Target, an MTH1187 family thiamine-binding protein from Ignisphaera aggregans: MAIILELKVIPIGTSTTSLSSYIARVVESIARKGYSYILGPMGTVIEINTLDEVSLIVEDVVKCMREQGVDRVLIHVYIDVRFDKDMKPLDKVKSVEEKLKV
Starting binder, an antibody Fv made of a VH and a VL domain: VH: EVQLVESGGGLMRPGGSLKLSCAASGFTFSEFGMSWVRQTPEKRLEWVAYIFLDDSNKYYADTEKGRFTISRDNAKNTLYLQLSSLKIEDTAMYYCVRDLSLDTKSRYWGQGTSVTVSS VL: DIKMTQSPSSMYASLGERVTFTCKASQDIKNYLSWFQQRPGKSPKTLIYRASNLADGVPSRFSGSGSGQDYSLTISSLEYEDMGVYFCLQMGSDQYTFGGGTKLELK

Co-folded model of the target and the binder:
């Protein structure tokens, strides 16, 4: 099972500091923990293997924001779950329907 | 073809200084965090320093704090390690290491450059 | 700093044998652990990242497991090219630390 996480972090209540500096610290923290990632224009795309890792990443974002003196943060998490690397989305829907009949 | 080529090692006396270089090619250098890792004569691996995408984000092993400086020149695709106040225990093979990315799920290691500190 | 204790320090094993190495961390490292292989005369190569993820180009006979403080690397069926030294690395703190290594030799 392959899971792609797209992360967008929005510090709230910061005055003139560029959002890019806060986000850079988050991406640095993710990189230093050994995640594979791509920094994109709409956010950071991260490969994870289990949904449990979502909580670890969110905890890391929260810690990173607090260390930078941020009092409030909005975190957007988009998750793309791929149950089979070779299967089309329709094939996955058919598999769910079959399991539900059991 | 990712290539990392370290250079600048040599034989030094205690208290000396040395600047190591790592020439990177085959990838977009400015998009990757980079590390220096050393291997002692006893074959132990020791992390030395990490630099994210530019010179503003640097981390050092506590044992080397204040003696070593990591830097990068993204225009020259080159990573550096300035070694100062060298000690005999700094004798090692020094490796340049590139971070993972989504497309490459492996760190790349150079071949290393040897630093020997002896009196 | 987080101490990483690898065991055994060395071992002999036969071709086709199942082999397991362990790393114990002095505190919870939240699966932020990598495994590396160093073949004789070569630079280290990544095998496993984040405790259980197989790196690109690594044979499926390698697997990583564990959580918290206790982690394992398993080779399901030993092959000749698997000879070398195996290291773990924790990335759960700002101070990265390697284990002392496990030397694997063929009988």

All structures and binding outcomes here were computed, not measured. Residues are numbered sequentially along each chain, so antibody numbers may differ from the usual schemes.

The site on the target combines a helix (Ala24 to Lys33), the loop after it (Gly34 to Ser36), neighbouring strands (Tyr37 to Leu39 and Val45 to Ile48) and part of a second helix (Glu53 to Glu59). It is chemically mixed. Ala24, Val27 and Ala31 offer a greasy strip, Arg25, Arg32 and Lys33 bring positive charge, and Glu28, Glu47 and Glu53 bring negative charge.

In the starting model, VH Phe52 lies on the target's Val27, Glu28 and Ala31, while VH Tyr59 hydrogen-bonds to Glu28. VH Leu102 covers Tyr37, and VH Lys105 pairs with Glu47. From VL, Met91 and Tyr96 cover Arg32, Asp94 forms a salt bridge with it, and Arg50 forms one with Glu53. Each candidate below changes the best design so far, which at first is the starting design.

Q: Quick sanity check on leucine in place of Phe52 and asparagine in place of Ser56, both in CDR-H2 of VH, plus isoleucine in place of Met91 in CDR-L3 of VL: gain, loss, or wash?
A: Loss, and a large one, by prediction. The starting design stays in front. Phe52 covers the target's Val27, Glu28 and Ala31, and Met91 covers Arg32, Lys33 and Gly34, whereas Ser56 has no steady contact. The model can't place the new side chains reliably, so there are no new contacts to read. Losing the broad ring at 52 may hurt, but three replacements came together and none can be blamed alone.

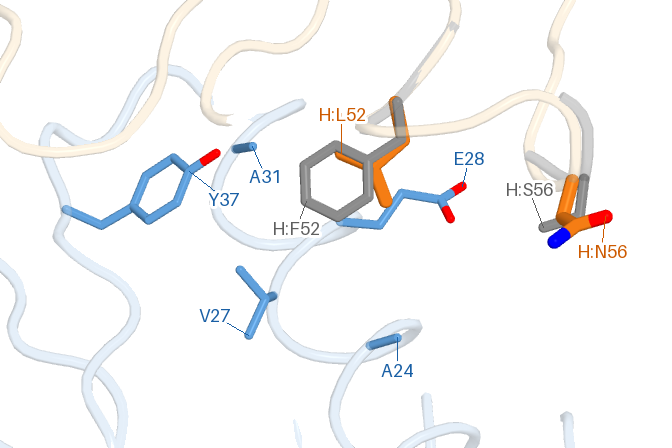
Close-up of leucine in place of VH Phe52 and asparagine in place of VH Ser56, with old side chains gray, new ones orange, and the target's Ala24, Val27, Glu28, Ala31 and Tyr37 blue. Dashes in these pictures mark polar contacts in a single prediction; the text counts only contacts that most of the models share.

Q: Label the variant with arginine in place of Lys105, in CDR-H3 of VH, as gain, loss, or neutral with respect to binding.
A: Neutral, as predicted, so Lys105 stays. Lysine forms a salt bridge with the target's Glu47. Arginine keeps the positive charge but gives up that pairing and lies against Lys88 and Pro89 instead. VH Leu100 also gains contact with Ser36. The new packing perhaps makes up for the lost salt bridge.

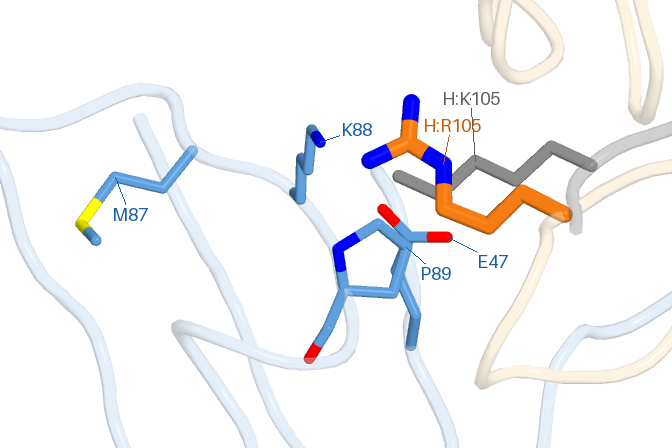
Close-up of arginine in place of VH Lys105, with the target's Glu47, Met87, Lys88 and Pro89.

Q: How would valine in place of Ser101, in CDR-H3 of VH, change the interaction with the target?
A: It is predicted to weaken it greatly, so Ser101 is kept. Serine only brushes the target's Ser36 and Tyr37, and the valine variant has no pose reliable enough to interpret. Valine is bulkier and greasier, which may not suit this tight spot, but the contacts themselves don't explain so large a drop.

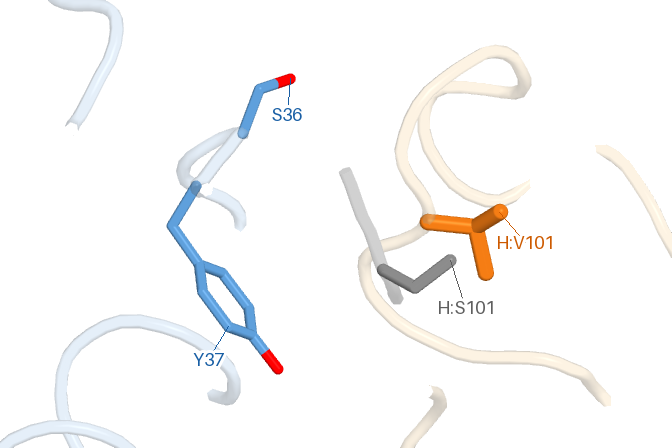
Close-up of valine in place of VH Ser101, with the target's Ser36 and Tyr37.

Q: Is binding to the target enhanced by the variant with leucine in place of Phe32, in CDR-H1 of VH?
A: Yes, enhanced, according to the model, and Leu32 is carried forward. Phe32 has no steady contact with the target, while Leu32 lies against its Tyr37. Other VH residues gather on the same tyrosine: the backbone of Gly33 and the side chain of Asp99 hydrogen-bond to it, and Phe52 now touches it. The smaller side chain may let this part of VH settle closer.

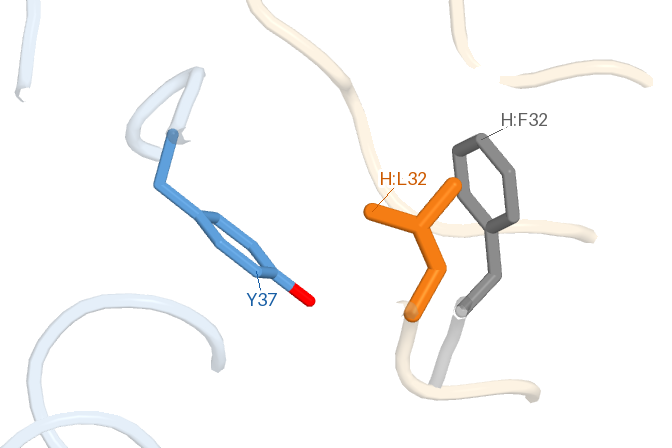
Close-up of leucine in place of VH Phe32, with the target's Tyr37.

Q: What's the verdict on leucine in place of Met91, in CDR-L3 of VL?
A: Neutral. Predicted binding is about unchanged, and methionine stays in the best design so far. Met91 spreads over the target's Arg32, Lys33 and Gly34, while leucine keeps only the contact with Lys33. Both are uncharged, greasy and of similar size, which may be why the swap is tolerated.

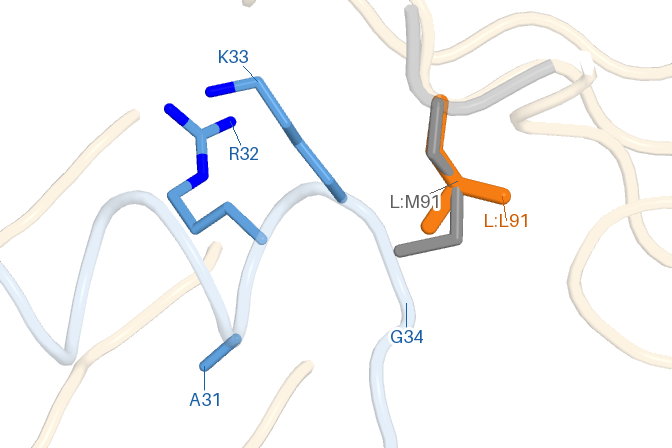
Close-up of leucine in place of VL Met91, with the target's Ala31, Arg32, Lys33 and Gly34.

Q: Quick sanity check on tryptophan in place of that same Met91 of VL: gain, loss, or wash?
A: Loss, and the model expects a large one. Met91 remains. Tryptophan still lies on the target's Arg32 and Lys33 and gives up only Gly34, so the contact list looks nearly intact and doesn't account for the result. Size is the likeliest culprit, since tryptophan is much bulkier than methionine or leucine.

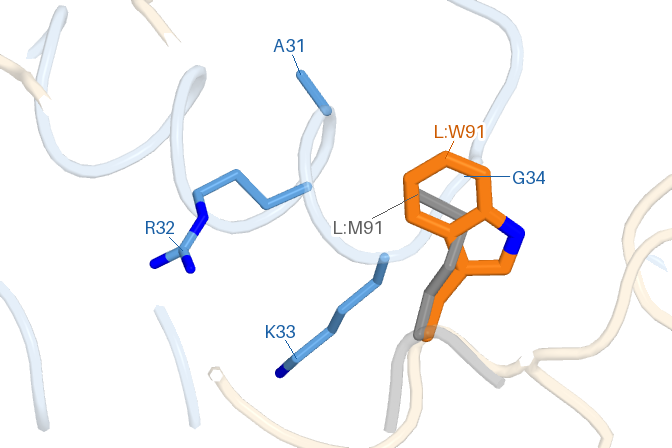
Close-up of tryptophan in place of VL Met91, with the target's Ala31, Arg32, Lys33 and Gly34.

Q: Label the variant with tyrosine in place of Phe52, in CDR-H2 of VH, as gain, loss, or neutral with respect to binding.
A: Loss, by prediction, and phenylalanine is retained. Phe52 rests on the target's Val27, Glu28, Ala31 and Tyr37. Tyrosine holds on to Val27 and Glu28 only, and VH Asp99 loses its contacts with Tyr37, including a hydrogen bond. VL Arg50 gains a hydrogen bond to Asn49, apparently not enough to compensate. The added hydroxyl is polar, and probably fits poorly against this greasy strip.

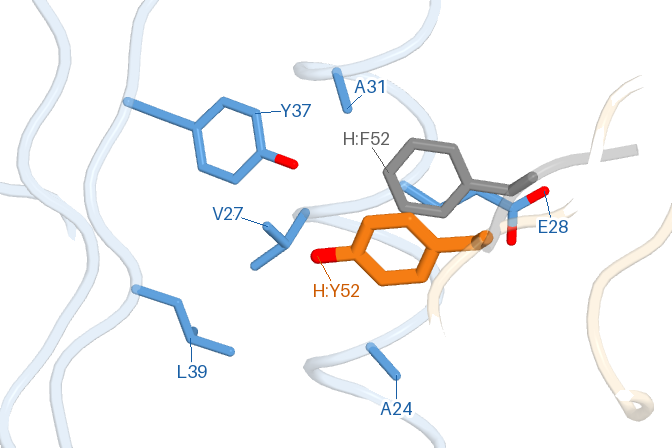
Close-up of tyrosine in place of VH Phe52, with the target's Ala24, Val27, Glu28, Ala31, Tyr37 and Leu39.

Q: How would leucine in place of Arg50, in CDR-L2 of VL, change the interaction with the target?
A: It likely wouldn't change it, the model says, so Arg50 stays. That is surprising on paper. Arginine forms salt bridges with the target's Glu47 and Glu53 and hydrogen-bonds to the backbone of Glu47, and leucine can do none of this. It does keep the packing on Gly34 and Tyr35. VL Ser52 loses a hydrogen bond to Asn49, while VH Phe52 gains contact with Ala24. Perhaps the packing counts for more here than the charge.

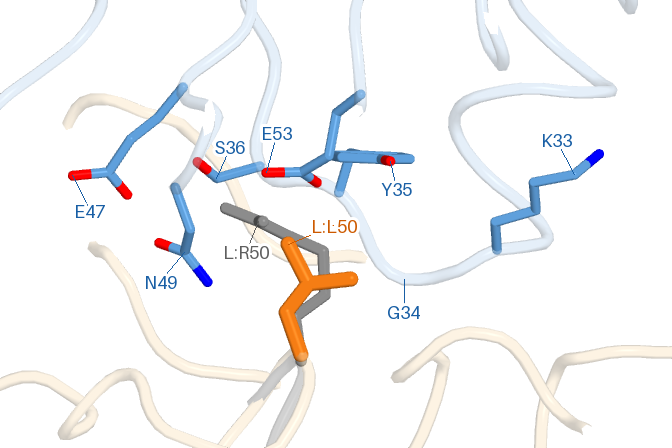
Close-up of leucine in place of VL Arg50, with the target's Lys33, Gly34, Tyr35, Ser36, Glu47, Asn49 and Glu53.

Q: Is binding to the target enhanced by the variant with aspartate in place of Met91, in CDR-L3 of VL?
A: No, greatly diminished, as predicted, and Met91 is kept. Aspartate might seem a natural partner for the target's Arg32 and Lys33, yet it only grazes Lys33. The whole binder shifts. VH Leu32, Gly33 and Phe52 lose their contacts with Tyr37, and VL Asp94 ends up near Glu67, a like charge. A short, charged side chain probably can't replace methionine's greasy packing.

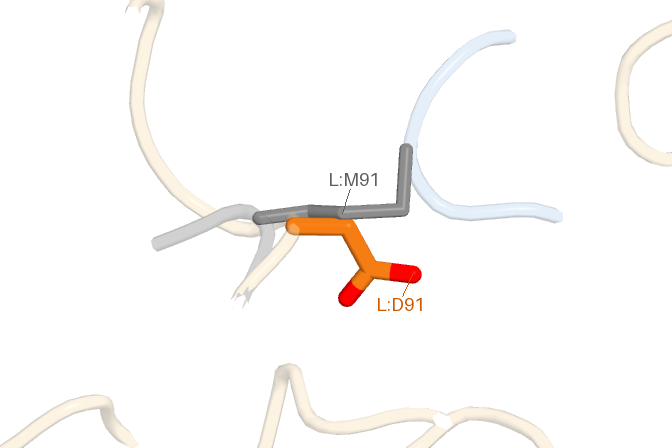
Close-up of aspartate in place of VL Met91, with no target residue drawn.

Q: What's the verdict on three VH replacements made together: aspartate in place of Tyr50 and glutamate in place of Tyr59, both in CDR-H2, and isoleucine in place of Leu102 in CDR-H3?
A: Unfavourable, with weaker predicted binding, so none is adopted. Tyr50 lies on the target's Arg32, and Asp50 adds a salt bridge there. Tyr59 contacts Glu28 and Arg32, while Glu59 pairs with Arg25 instead. Leu102 spans a wide patch from Ser36 to Glu47 and Pro89, of which Ile102 keeps only Ser36 and Tyr37. The binder also shifts, and VH Leu32, Gly33 and Phe52 let go of Tyr37. The new charge pairs seem not to repay the lost packing, though the trio can't be untangled.

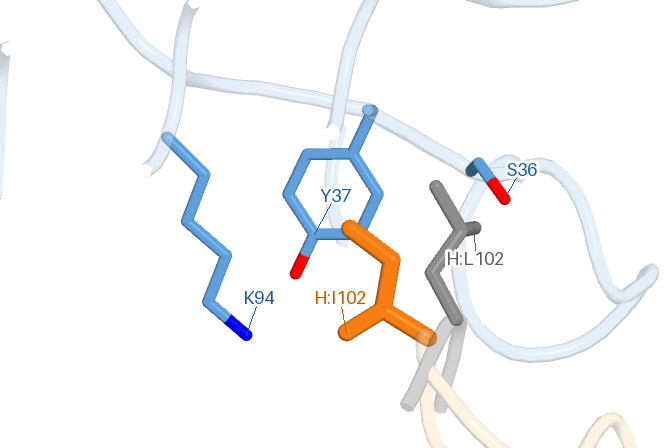
Close-up of isoleucine in place of VH Leu102, with the target's Ser36, Tyr37 and Lys94.

Q: Quick sanity check on phenylalanine in place of Tyr59, in CDR-H2 of VH: gain, loss, or wash?
A: Wash, by prediction, and Tyr59 stays. The tyrosine hydrogen-bonds to the target's Glu28 and lies on Glu28 and Arg32. Phenylalanine loses the hydrogen bond but keeps the packing, which suggests that the ring matters more than the hydroxyl. Nearby, VH Phe52 picks up Ala24 while VH Asn57 loses Glu28.

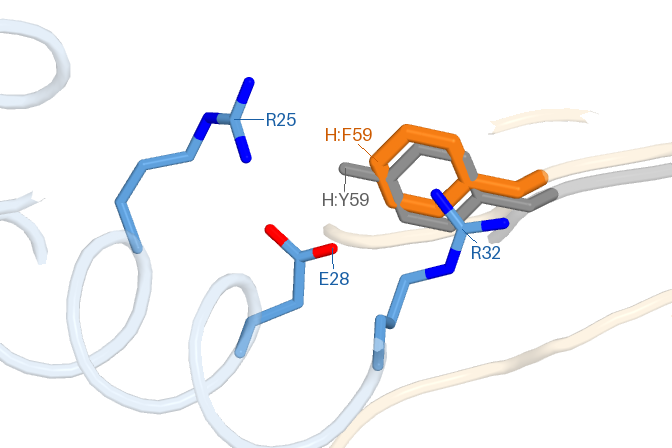
Close-up of phenylalanine in place of VH Tyr59, with the target's Arg25, Glu28 and Arg32.

Q: Label the VH variant with glutamine in place of Glu31 in CDR-H1, and proline in place of Leu100 and glutamate in place of Asp103 in CDR-H3, as gain, loss, or neutral with respect to binding.
A: Gain, in the model's estimate, and all three replacements are carried forward. Position 31 only grazes the target before and after. Pro100 keeps Leu100's contacts with Gly34 and Ser36 but drops Tyr35. Asp103 has only weak contacts, while the longer Glu103 reaches Leu90. VL Arg50 gains hydrogen bonds to Asn49 and the backbone of Gly34, though VH Leu102 loses its backbone hydrogen bond with Tyr37. Proline may help by stiffening the loop, but nothing here isolates one replacement's share.

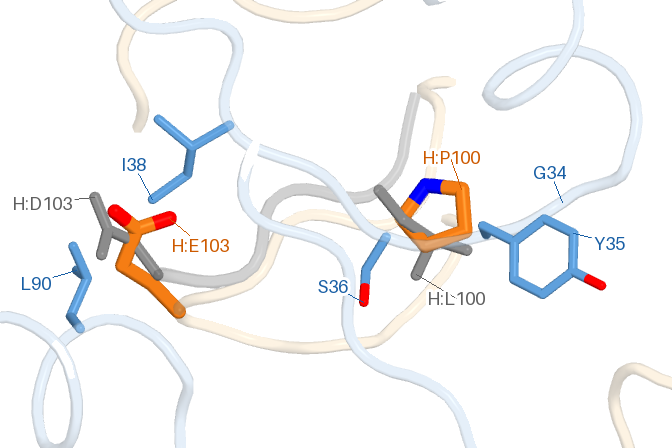
Close-up of proline in place of VH Leu100 and glutamate in place of VH Asp103, with the target's Gly34, Tyr35, Ser36, Ile38 and Leu90.

Q: How would phenylalanine in place of Tyr96, in CDR-L3 of VL, change the interaction with the target?
A: It likely wouldn't change it, on the model's reckoning, and Tyr96 remains. The tyrosine hydrogen-bonds to the side chain and backbone of the target's Arg32 and also lies against it. Phenylalanine keeps only the packing. An aromatic ring over Arg32 may be the larger part of what this position supplies.

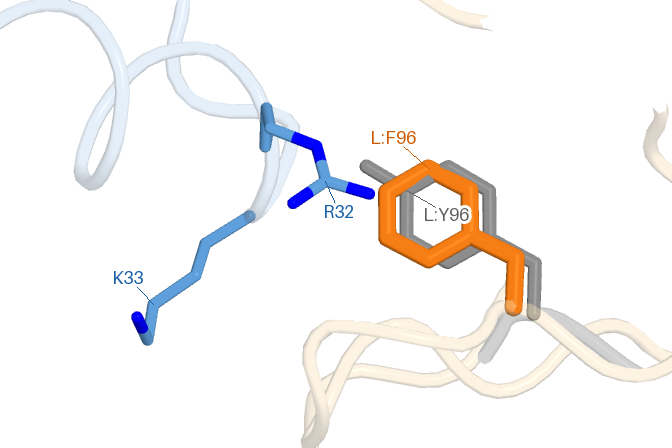
Close-up of phenylalanine in place of VL Tyr96, with the target's Arg32 and Lys33.

Q: Is binding to the target enhanced by the variant with phenylalanine in place of Leu53 in CDR-H2 of VH, serine in place of Tyr32 in CDR-L1 of VL, and arginine in place of Tyr96 in CDR-L3 of VL?
A: No, much diminished by prediction, so the best design so far holds. Leu53 barely reaches the target's Tyr37 and Leu39, but VL Tyr32 lies on Lys33 and Tyr35, and VL Tyr96 covers Arg32. The model gives no dependable placement for the new side chains. Serine is too small to replace tyrosine's packing, and Arg96 would bring positive charge towards Arg32. Either could contribute, but the three came together.

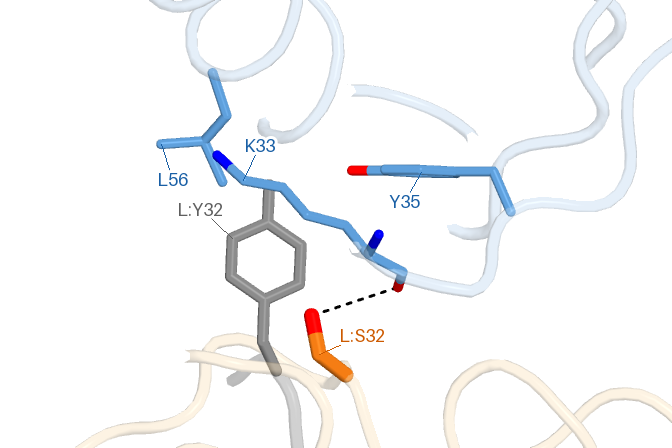
Close-up of serine in place of VL Tyr32, with the target's Lys33, Tyr35 and Leu56.

Q: What's the verdict on histidine in place of Tyr96, in CDR-L3 of VL?
A: Favourable: predicted binding improves, and His96 is carried forward. Tyrosine makes two hydrogen bonds to the target's Arg32, one to its side chain and one to its backbone. Histidine keeps the backbone one and the packing. VL Met91 also gains contact with Lys33 and Gly34. A smaller ring that is still polar may sit more comfortably here.

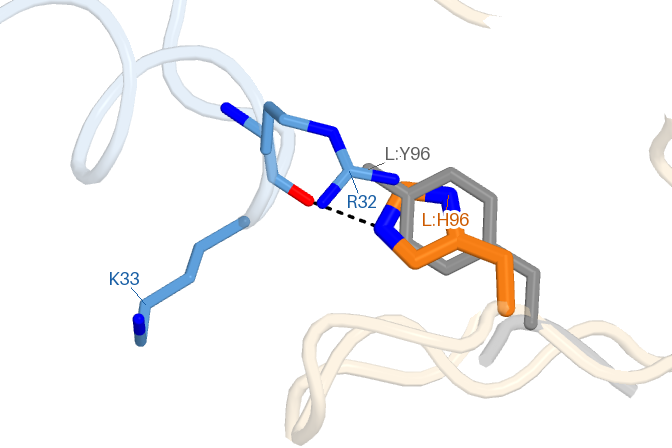
Close-up of histidine in place of VL Tyr96, with the target's Arg32 and Lys33.

Q: Quick sanity check on asparagine in place of Asp99, in CDR-H3 of VH: gain, loss, or wash?
A: Loss, a large one by prediction, so Asp99 stays. Aspartate hydrogen-bonds to the target's Tyr37 and lies against it. Asparagine turns to the backbone of Ala31 instead, and VH Leu32 and Gly33 lose Tyr37 as well. New backbone hydrogen bonds from VH Gln31 and Ser101 don't appear to make up for this. The two side chains are nearly the same size, so the missing negative charge probably matters.

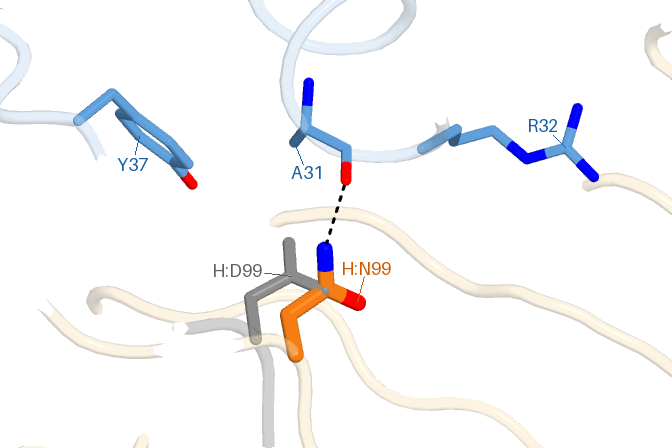
Close-up of asparagine in place of VH Asp99, with the target's Ala31, Arg32 and Tyr37.

The overall best is therefore the design that took up His96 in VL, which also carries Gln31, Leu32, Pro100 and Glu103 in VH. It is predicted to bind far better than the starting design.

Final binder: VH: EVQLVESGGGLMRPGGSLKLSCAASGFTFSQLGMSWVRQTPEKRLEWVAYIFLDDSNKYYADTEKGRFTISRDNAKNTLYLQLSSLKIEDTAMYYCVRDPSLETKSRYWGQGTSVTVSS VL: DIKMTQSPSSMYASLGERVTFTCKASQDIKNYLSWFQQRPGKSPKTLIYRASNLADGVPSRFSGSGSGQDYSLTISSLEYEDMGVYFCLQMGSDQHTFGGGTKLELK

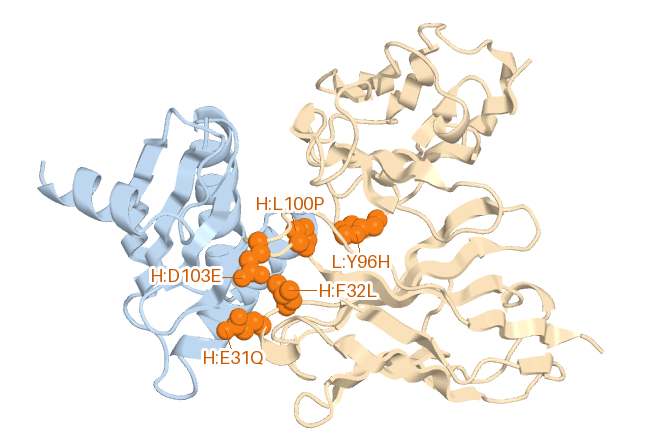
The whole final complex, with the target pale blue, the binder pale orange, and the side chains that differ from the start shown as orange spheres.

What does this target want from a binder? The predictions favor a VH centred on the target's Tyr37 and the greasy side of its first helix. Position 32 does better with leucine than with phenylalanine. Position 52 wants phenylalanine: tyrosine is worse, and leucine has appeared only in a losing combination. Position 99 wants aspartate, not asparagine, and position 101 a small serine, not valine. At 59 an aromatic ring is enough, with or without its hydroxyl.

From VL, the predictions favor a ring at 96 over the target's Arg32, with histidine ahead of tyrosine and phenylalanine. Position 91 wants a medium-sized greasy side chain, methionine or leucine, and not bulky tryptophan or charged aspartate.

Salt bridges deserve less faith than they invite. Losing those of VL Arg50, or that of VH Lys105, costs little in the model, and adding acids near the target's arginines has not paid off in any candidate here. Some doubts remain. Gln31, Pro100 and Glu103 are supported only as a set, and VL Asp94, which pairs with Arg32, has never been varied.